# Mutating an antibody Fv against a stress-response A/B barrel protein

The surface this antibody covers is a patch of loops and helix, rich in charged side chains, that extends to both ends of the target chain. The target is a bacterial stress-response A/B barrel domain-containing protein. Nothing here is measured: structures and binding outcomes alike are computational predictions.

Target: MINHGVVFTLKSDSVLSLEAFLTEALKLKKIDGLMDFQIVRETSPKNKFEFGLFMKFKNPKTYQYYNNHPDHVSFVQNIWIPNVEDFMEIDYEKIL

Starting Fv: VH: EVQLVQSGAEVKKPGASVKVSCKASGYTSTKFFFYWVRQAPGQGLEWIGEIFRSGRYKNFNEKFKSRATLTVDTSTSTAYLELSSLRSEDTAVYYCAREDDDLYWGQGTLVTVSS VL: DIQMTQSPSSLSASVGDRVTITCKASQNIRGNLAWFQQKPGKAPKGLIRSAYELESGVPSRFSGSGSGTDFTLTISSLQPEDFATYYCQQDYGVPSTFGQGTKVEIK

In silico complex, binder last:
């Protein structure tokens, strides 16, 4: 299993509302091979990021399929880039 | 308990086709894989291919790609393997497996190809 | 194709023995390695996924380890029901491939 996480903060003057942005993000859930999709809120004051998207993939091939999927590419170009101020990605696998 | 029930044994002649079904029973997630493996008599396991439950994502062992068709009927949670242009070396037990958070195996389907 | 080589091909052991089976991948597969048990005339049964994660209902005497190219299945205290053939499988590349199997027999 490959786990993909991204934590992010929206621009203070983003064109989309939080609700509209998260509704667009939720559409990623339909992409084949994407499992355990979660949209989360940061609850610790220690980090500058407000929200997160978390998901799992069976193997590198299904992760590559997601990464290259037209819906994902479109989401990045038309929704993510215009509205996200800052983010950090972590790809991980469970070791215990 | 989730169970996978496969269609019954088949006897075919060389050049024919076979279609093996694999029905998932119990409650089901909408996000999981079916994959197909075969085992010739006295031999190890050979992966044929995989298909996501929606049917859009598929991947194949190149050895079978020209002869194998994978489909899913999402309304019945039933996966299908169709293998065409059968040869005697295609004689094997064909297994389906379902993978999500757990891994389940069907009981196997013996396909015998003889002239 | 990624080749999976198991060692040994077979072994004889007594109830209570510690049994170790190894699997070597021809290239780095990270942790994308599963272990299966198969008894004669039966479907394979999943034991371990992701190199170390026990499948549901698998006894704790089974454990897996390794990453990259070298992987190990261990049975800490062999039981009568553990006499079977064991397979490793990689799911990193296409095609997914299996080792040739290791038959565990009663001594």
């Amino acid at each position: 299993m490959i786990n993909h996480g991204v934590v992010f903060t929206l621009k203070s003057d983003s064109v989309l509302s939080l609700e509209a942005f998260l509704t667009e993000a939720l559409k990623l859930k339909k992409i084949d091979g994407l499992m355990d999709f979660q949209i989360v809120r940061e609850t610790s004051p220690k980090n500058k990021f407000e929200f997160g998207l978390f998901m799992k993939f069976k193997n590198p091939k299904t992760y590559q399929y997601y990464n290259n999927h037209p819906d994902h590419v479109s989401f990045v170009q038309n929704i993510w880039i215009p509205n996200v101020e800052d983010f950090m990605e972590i790809d991980y696998e469970k070791i215990l | 308990e989730v169970q996978l029930v496969q269609s019954g044994a088949e006897v075919k002649k060389p050049g024919a086709s076979v279609k093996v079904s694999c029905k998932a029973s119990g409650y089901t997630s909408t996000k999981f894989f079916f994959y197909w493996v075969r085992q010739a008599p006295g031999q190890g396991l050979e992966w044929i291919g995989e298909i996501f439950r929606s049917g859009r994502y598929k991947n194949f062992n190149e050895k079978f790609k020209s002869r194998a068709t994978l489909t899913v009927d999402t309304s019945t949670s039933t996966a299908y393997l169709e293998l065409s242009s059968l040869r005697s070396e295609d004689t094997a037990v064909y297994y389906c497996a379902r993978e999500d958070d757990d891994l389940y195996w069907g009981q196997g389907t013996l396909v015998t190809v003889s002239s | 194709d990624i080749q999976m080589t198991q060692s040994p091909s077979s072994l004889s052991a007594s109830v209570g023995d510690r049994v170790t089976i190894t699997c070597k991948a021809s290239q780095n597969i990270r942790g994308n390695l599963a272990w299966f048990q198969q008894k004669p005339g039966k479907a394979p049964k999943g034991l371990i996924r992701s190199a170390y994660e026990l499948e549901s209902g698998v006894p704790s005497r089974f454990s897996g380890s390794g990453s990259g190219t070298d992987f190990t299945l261990t049975i800490s205290s062999l039981q009568p029901e553990d006499f079977a053939t064991y397979y490793c499988q990689q799911d990193y590349g296409v095609p997914s491939t299996f080792g040739q199997g290791t038959k565990v027999e009663i001594k």

Numbering is sequential along each chain. Initially, heavy CDR-H2 covers target Asp32 and Gly33, acidic residues from both antibody chains meet target Lys58, and light CDR-L2 lies against the target's C-terminus. Each variant is compared with the reference, the best design so far.

## Heavy F52Y, light S50R

Heavy F52Y with light S50R ranks far worse, and no reliable pose emerges. In the reference, heavy Phe52 packs against target Asp32 and Gly33, while light Ser50 grazes target Met1. An added hydroxyl or a bulky arginine may not fit, but their effects cannot be separated.

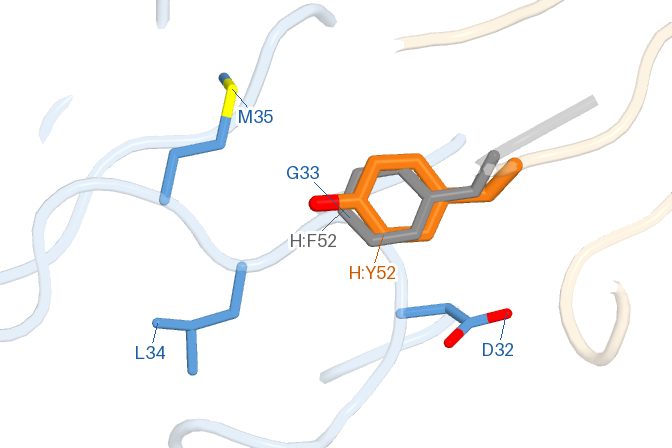
Heavy F52Y beside target Asp32, Gly33, Leu34 and Met35, with the old side chain gray, the new one orange and target residues blue. Only one of the repeated predictions is pictured each time, with dashes for its possible hydrogen bonds; a bond that most other predictions lack is treated as absent in the text.

## Heavy F33E and Y57T, light Y52E

Combining heavy F33E and Y57T with light Y52E ranks far worse, with no dependable pose. Heavy Phe33 normally covers target Gly33, Lys58 and Thr62; heavy Tyr57 covers target Asp32, Thr62 and Tyr65; and light Tyr52 covers target Ile95 and Leu96. Replacing these rings with smaller polar groups probably removes too much packing.

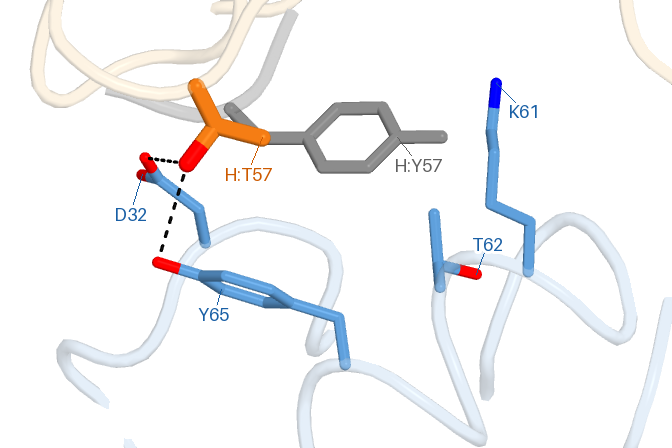
Heavy Y57T with target Asp32, Lys61, Thr62 and Tyr65.

## Light N32H and Y52F

Light N32H plus Y52F ranks better and becomes the reference. Light Asn32 only brushes the target, whereas histidine packs against target Ile2, Asn59, Pro60 and Glu93 and hydrogen-bonds to Glu93. Light Phe52 gives up the tyrosine's hydrogen bond to the target Ile95 backbone but extends its packing to Lys94. Light Arg30 also gains a salt bridge to target Glu93. The better-filled CDR-L1 contact is a plausible cause, though neither mutation is tested alone.

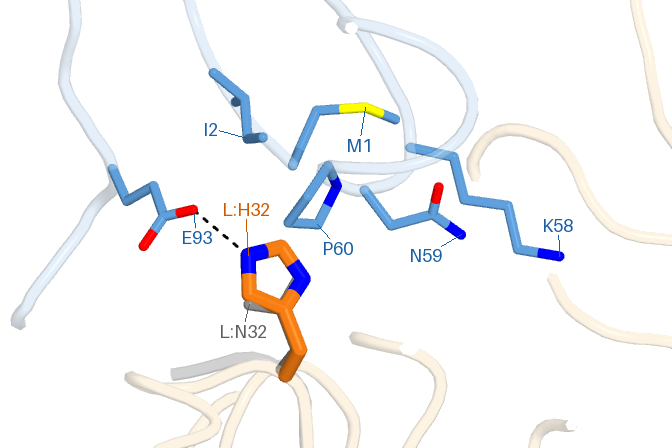
Light N32H among target Met1, Ile2, Lys58, Asn59, Pro60 and Glu93.

## Heavy Y57S, light F52Y

With heavy Y57S and light F52Y, the variant ranks far worse and its placement is uncertain. The light mutation merely restores the starting residue, so suspicion falls on the serine, which cannot span target Asp32, Thr62 and Tyr65 as a ring does.

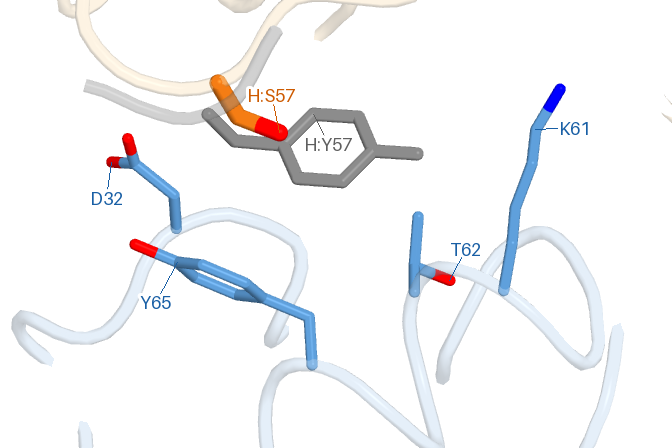
Heavy Y57S near target Asp32, Lys61, Thr62 and Tyr65.

## Heavy Y35W and E50A, light D91G

Heavy Y35W and E50A with light D91G rank far worse, and the antibody docks differently. Heavy Ala50 loses the glutamate's salt bridges to target Lys58 and Lys61. Light Gly91 makes a backbone hydrogen bond to target Ser17 instead of Asn59, and heavy Trp35 skims target Glu19 instead of Lys58. Removing acids that face lysines likely undermines the original pose.

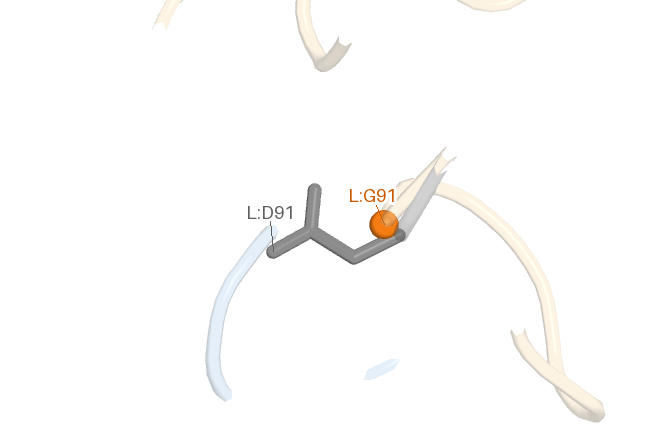
Light D91G, with the old binder laid onto the new pose and no target residue near enough to draw.

## Heavy F52Y and S54L

Pairing heavy F52Y with S54L ranks far worse and leaves no trustworthy pose. Heavy Phe52 sits against target Asp32, Gly33 and Met35, where a hydroxyl may crowd it. Leucine cannot supply the hydrogen bond from heavy Ser54 to target Asp32.

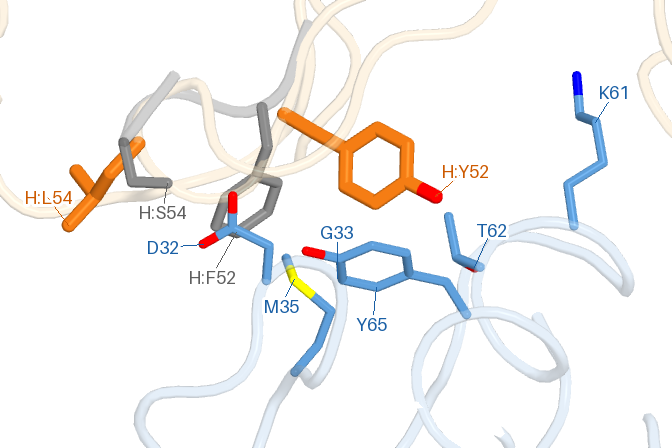
Heavy F52Y and S54L, laid onto the earlier pose, with target Asp32, Gly33, Met35, Lys61, Thr62 and Tyr65.

## Heavy F52N, light D91H and Y92H

Heavy F52N alongside light D91H and Y92H ranks far worse, without a settled pose. The heavy ring on target Gly33 goes, as do the light acid beside target Asn59 and the light tyrosine on target Pro60. Any of these losses could matter.

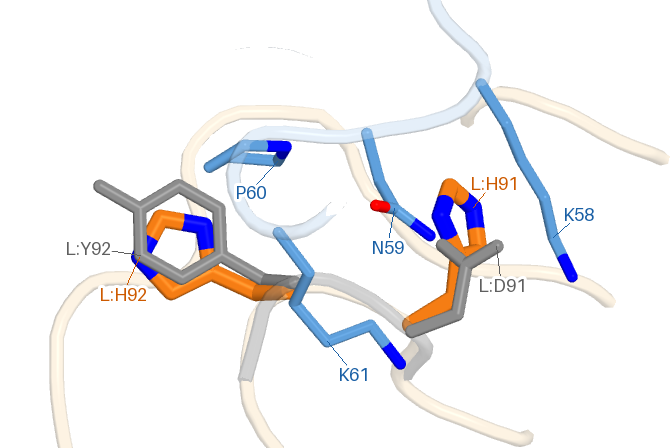
Light D91H and Y92H, laid onto the earlier pose, with target Lys58, Asn59, Pro60 and Lys61.

## Heavy F32D and D101E, light F52L

The variant with heavy F32D and D101E and light F52L ranks worse. Heavy Glu101 avoids the aspartate's close approach to like-charged target Asp36, but heavy Asp32 loses the phenylalanine's faint contact with target Met35. Light Leu52 hardly reaches target Ile95 and Leu96. Heavy Lys31 trades its hydrogen bonds to the target Lys29 and Leu34 backbone for a salt bridge to Asp36. The losses apparently outweigh the improved charge pairing.

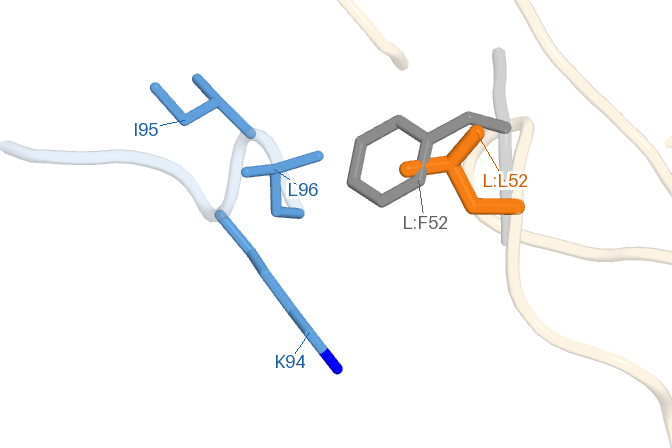
Light F52L against target Lys94, Ile95 and Leu96.

## Heavy R53S and R56K, light S96D

Heavy R53S and R56K with light S96D rank better, giving a new reference. Light Asp96 forms a salt bridge with target Lys61, which the serine only grazes. Heavy Lys56 keeps the backbone hydrogen bond to target Asp32 but drops the arginine's packing and salt bridge there, and its bond to the target Lys30 backbone. Heavy position 53 has no lasting contact either way. The new charge pair may explain the gain, but it is not isolated.

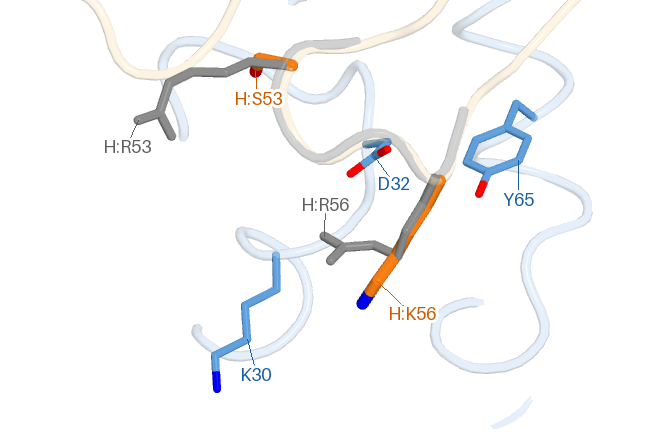
Heavy R56K and R53S with target Lys30, Asp32 and Tyr65.

## Light V94D and P95E

Adding light V94D and P95E ranks better, and both are carried forward. The contacts do not explain this. Light Asp94 touches target Lys61 less than the valine does, light position 95 stays out of steady contact, and light His32 stops packing on target Pro60. Extra negative charge near that lysine might help at longer range.

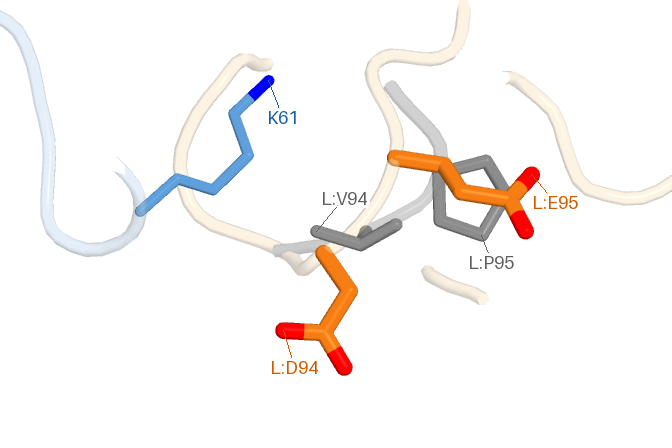
Light V94D and P95E near target Lys61.

## Heavy S54I, light D94N

Heavy S54I plus light D94N ranks far worse. Isoleucine loses the serine's hydrogen bond to target Asp32, and heavy Lys31 and Phe52 come off target Met35. Light Asn94 still just brushes target Lys61. The missing hydrogen bond is the likelier cause, although the lost charge could contribute.

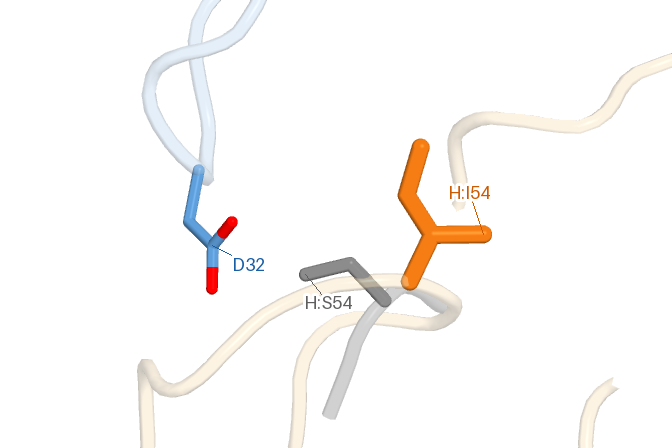
Heavy S54I beside target Asp32.

## Heavy G55E and Y57S

Together, heavy G55E and Y57S rank far worse. Heavy Gly55 only skims target Asp32, whereas glutamate packs on target Tyr65 and His69 and hydrogen-bonds to His69. Heavy Ser57, however, retains only target Tyr65, and heavy Phe33 and Tyr35 stop packing on target Lys58. The new contacts seem a poor exchange.

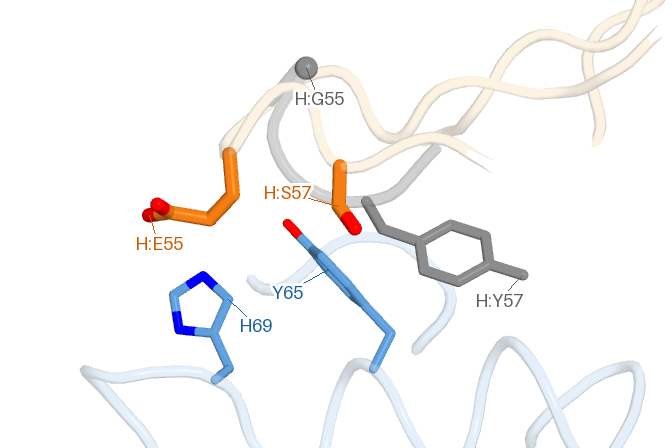
Heavy Y57S and G55E with target Tyr65 and His69, the old binder laid onto the new pose.

## Heavy Y35D and Y57I, light S50F

Heavy Y35D and Y57I with light S50F rank far worse. Heavy Asp35 replaces the tyrosine's packing and hydrogen bond at target Lys58 with a salt bridge. Heavy Ile57 still packs on target Asp32 and Tyr65 but misses Thr62, and both heavy positions 56 and 57 lose their backbone hydrogen bonds to target Asp32. Light Phe50, like the serine, scarcely meets target Met1. Added charge pairing apparently cannot offset a loosened CDR-H2.

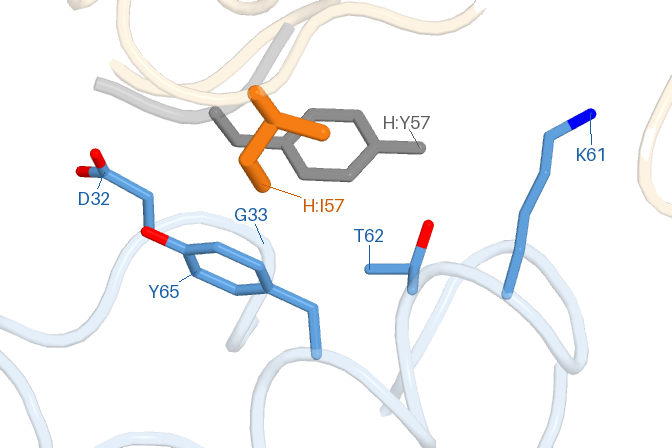
Heavy Y57I with target Asp32, Gly33, Lys61, Thr62 and Tyr65.

## Heavy S54D, light S50K

The heavy S54D and light S50K variant ranks far worse, with no convincing pose. An acid replacing the hydrogen-bond partner of target Asp32 would be expected to repel it. The light lysine, near target Met1, could also be at fault.

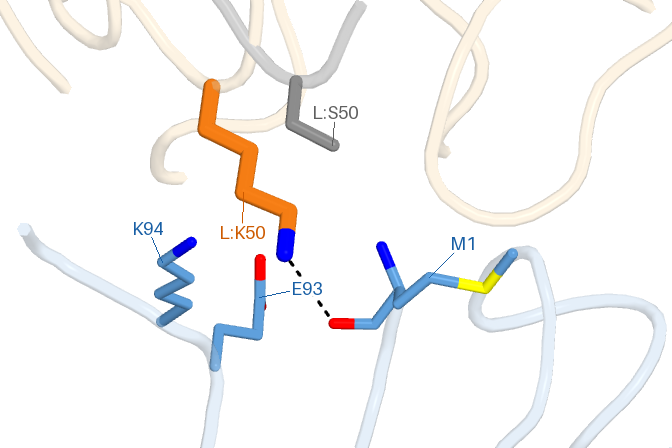
Light S50K near target Met1, Glu93 and Lys94.

## Heavy F52I, light R30G and E53G

Heavy F52I combined with light R30G and E53G ranks far worse and cannot be placed reliably. Branched isoleucine may fit poorly where a flat ring lies on target Gly33. The light glycines remove a salt bridge to target Glu93 and a marginal contact with target Lys94.

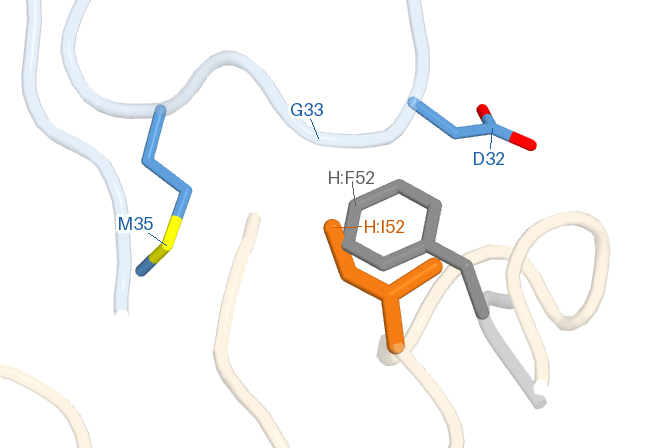
Heavy F52I with target Asp32, Gly33 and Met35.

## Heavy Y57N, light D94W and D96I

Heavy Y57N with light D94W and D96I ranks worse. Heavy Asn57 misses target Thr62 but preserves the packing on Asp32 and Tyr65 and the backbone hydrogen bond to Asp32, perhaps limiting the damage. Light Trp94 gains packing and a backbone hydrogen bond at target Lys61, while light Ile96 forfeits the salt bridge to it.

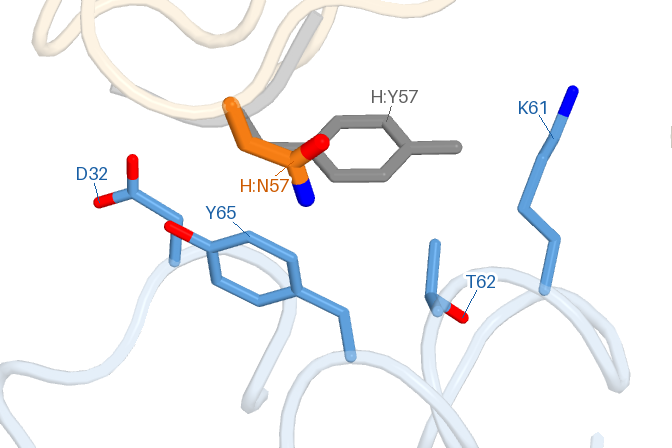
Heavy Y57N with target Asp32, Lys61, Thr62 and Tyr65.

## The final design and what this target wants

The best design carries heavy R53S and R56K and light N32H, Y52F, V94D, P95E and S96D. It ranks far better than the start, with a confidently predicted interface.

Final Fv: VH: EVQLVQSGAEVKKPGASVKVSCKASGYTSTKFFFYWVRQAPGQGLEWIGEIFSSGKYKNFNEKFKSRATLTVDTSTSTAYLELSSLRSEDTAVYYCAREDDDLYWGQGTLVTVSS VL: DIQMTQSPSSLSASVGDRVTITCKASQNIRGHLAWFQQKPGKAPKGLIRSAFELESGVPSRFSGSGSGTDFTLTISSLQPEDFATYYCQQDYGDEDTFGQGTKVEIK

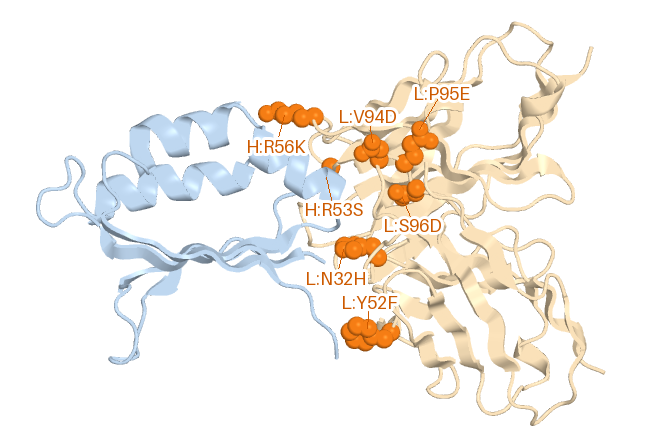
The final complex, with the target pale blue, the binder pale orange and side chains that differ from the start as orange spheres.

Because mutations always come in groups, individual preferences are inferences. Around target Asp32, the predictions favor phenylalanine at heavy 52, a small hydrogen-bond donor at heavy 54 and tyrosine at heavy 57. Every variant altering one of these ranks worse. Heavy Lys31 adds hydrogen bonds to the nearby target backbone.

At target Lys58 and Lys61, they favor acids at heavy 50 and 99 and light 91 and 96, supported by the rings of heavy Phe33 and Tyr35. Light Tyr92 covers target Pro60, light Arg30 and His32 pair with target Glu93, and light Phe52 packs on the C-terminus.

The changes to avoid, by these predictions, are shrinking the interface aromatics, placing hydrophobic or acidic side chains at heavy 54, and stripping away the acids that face the target's lysines.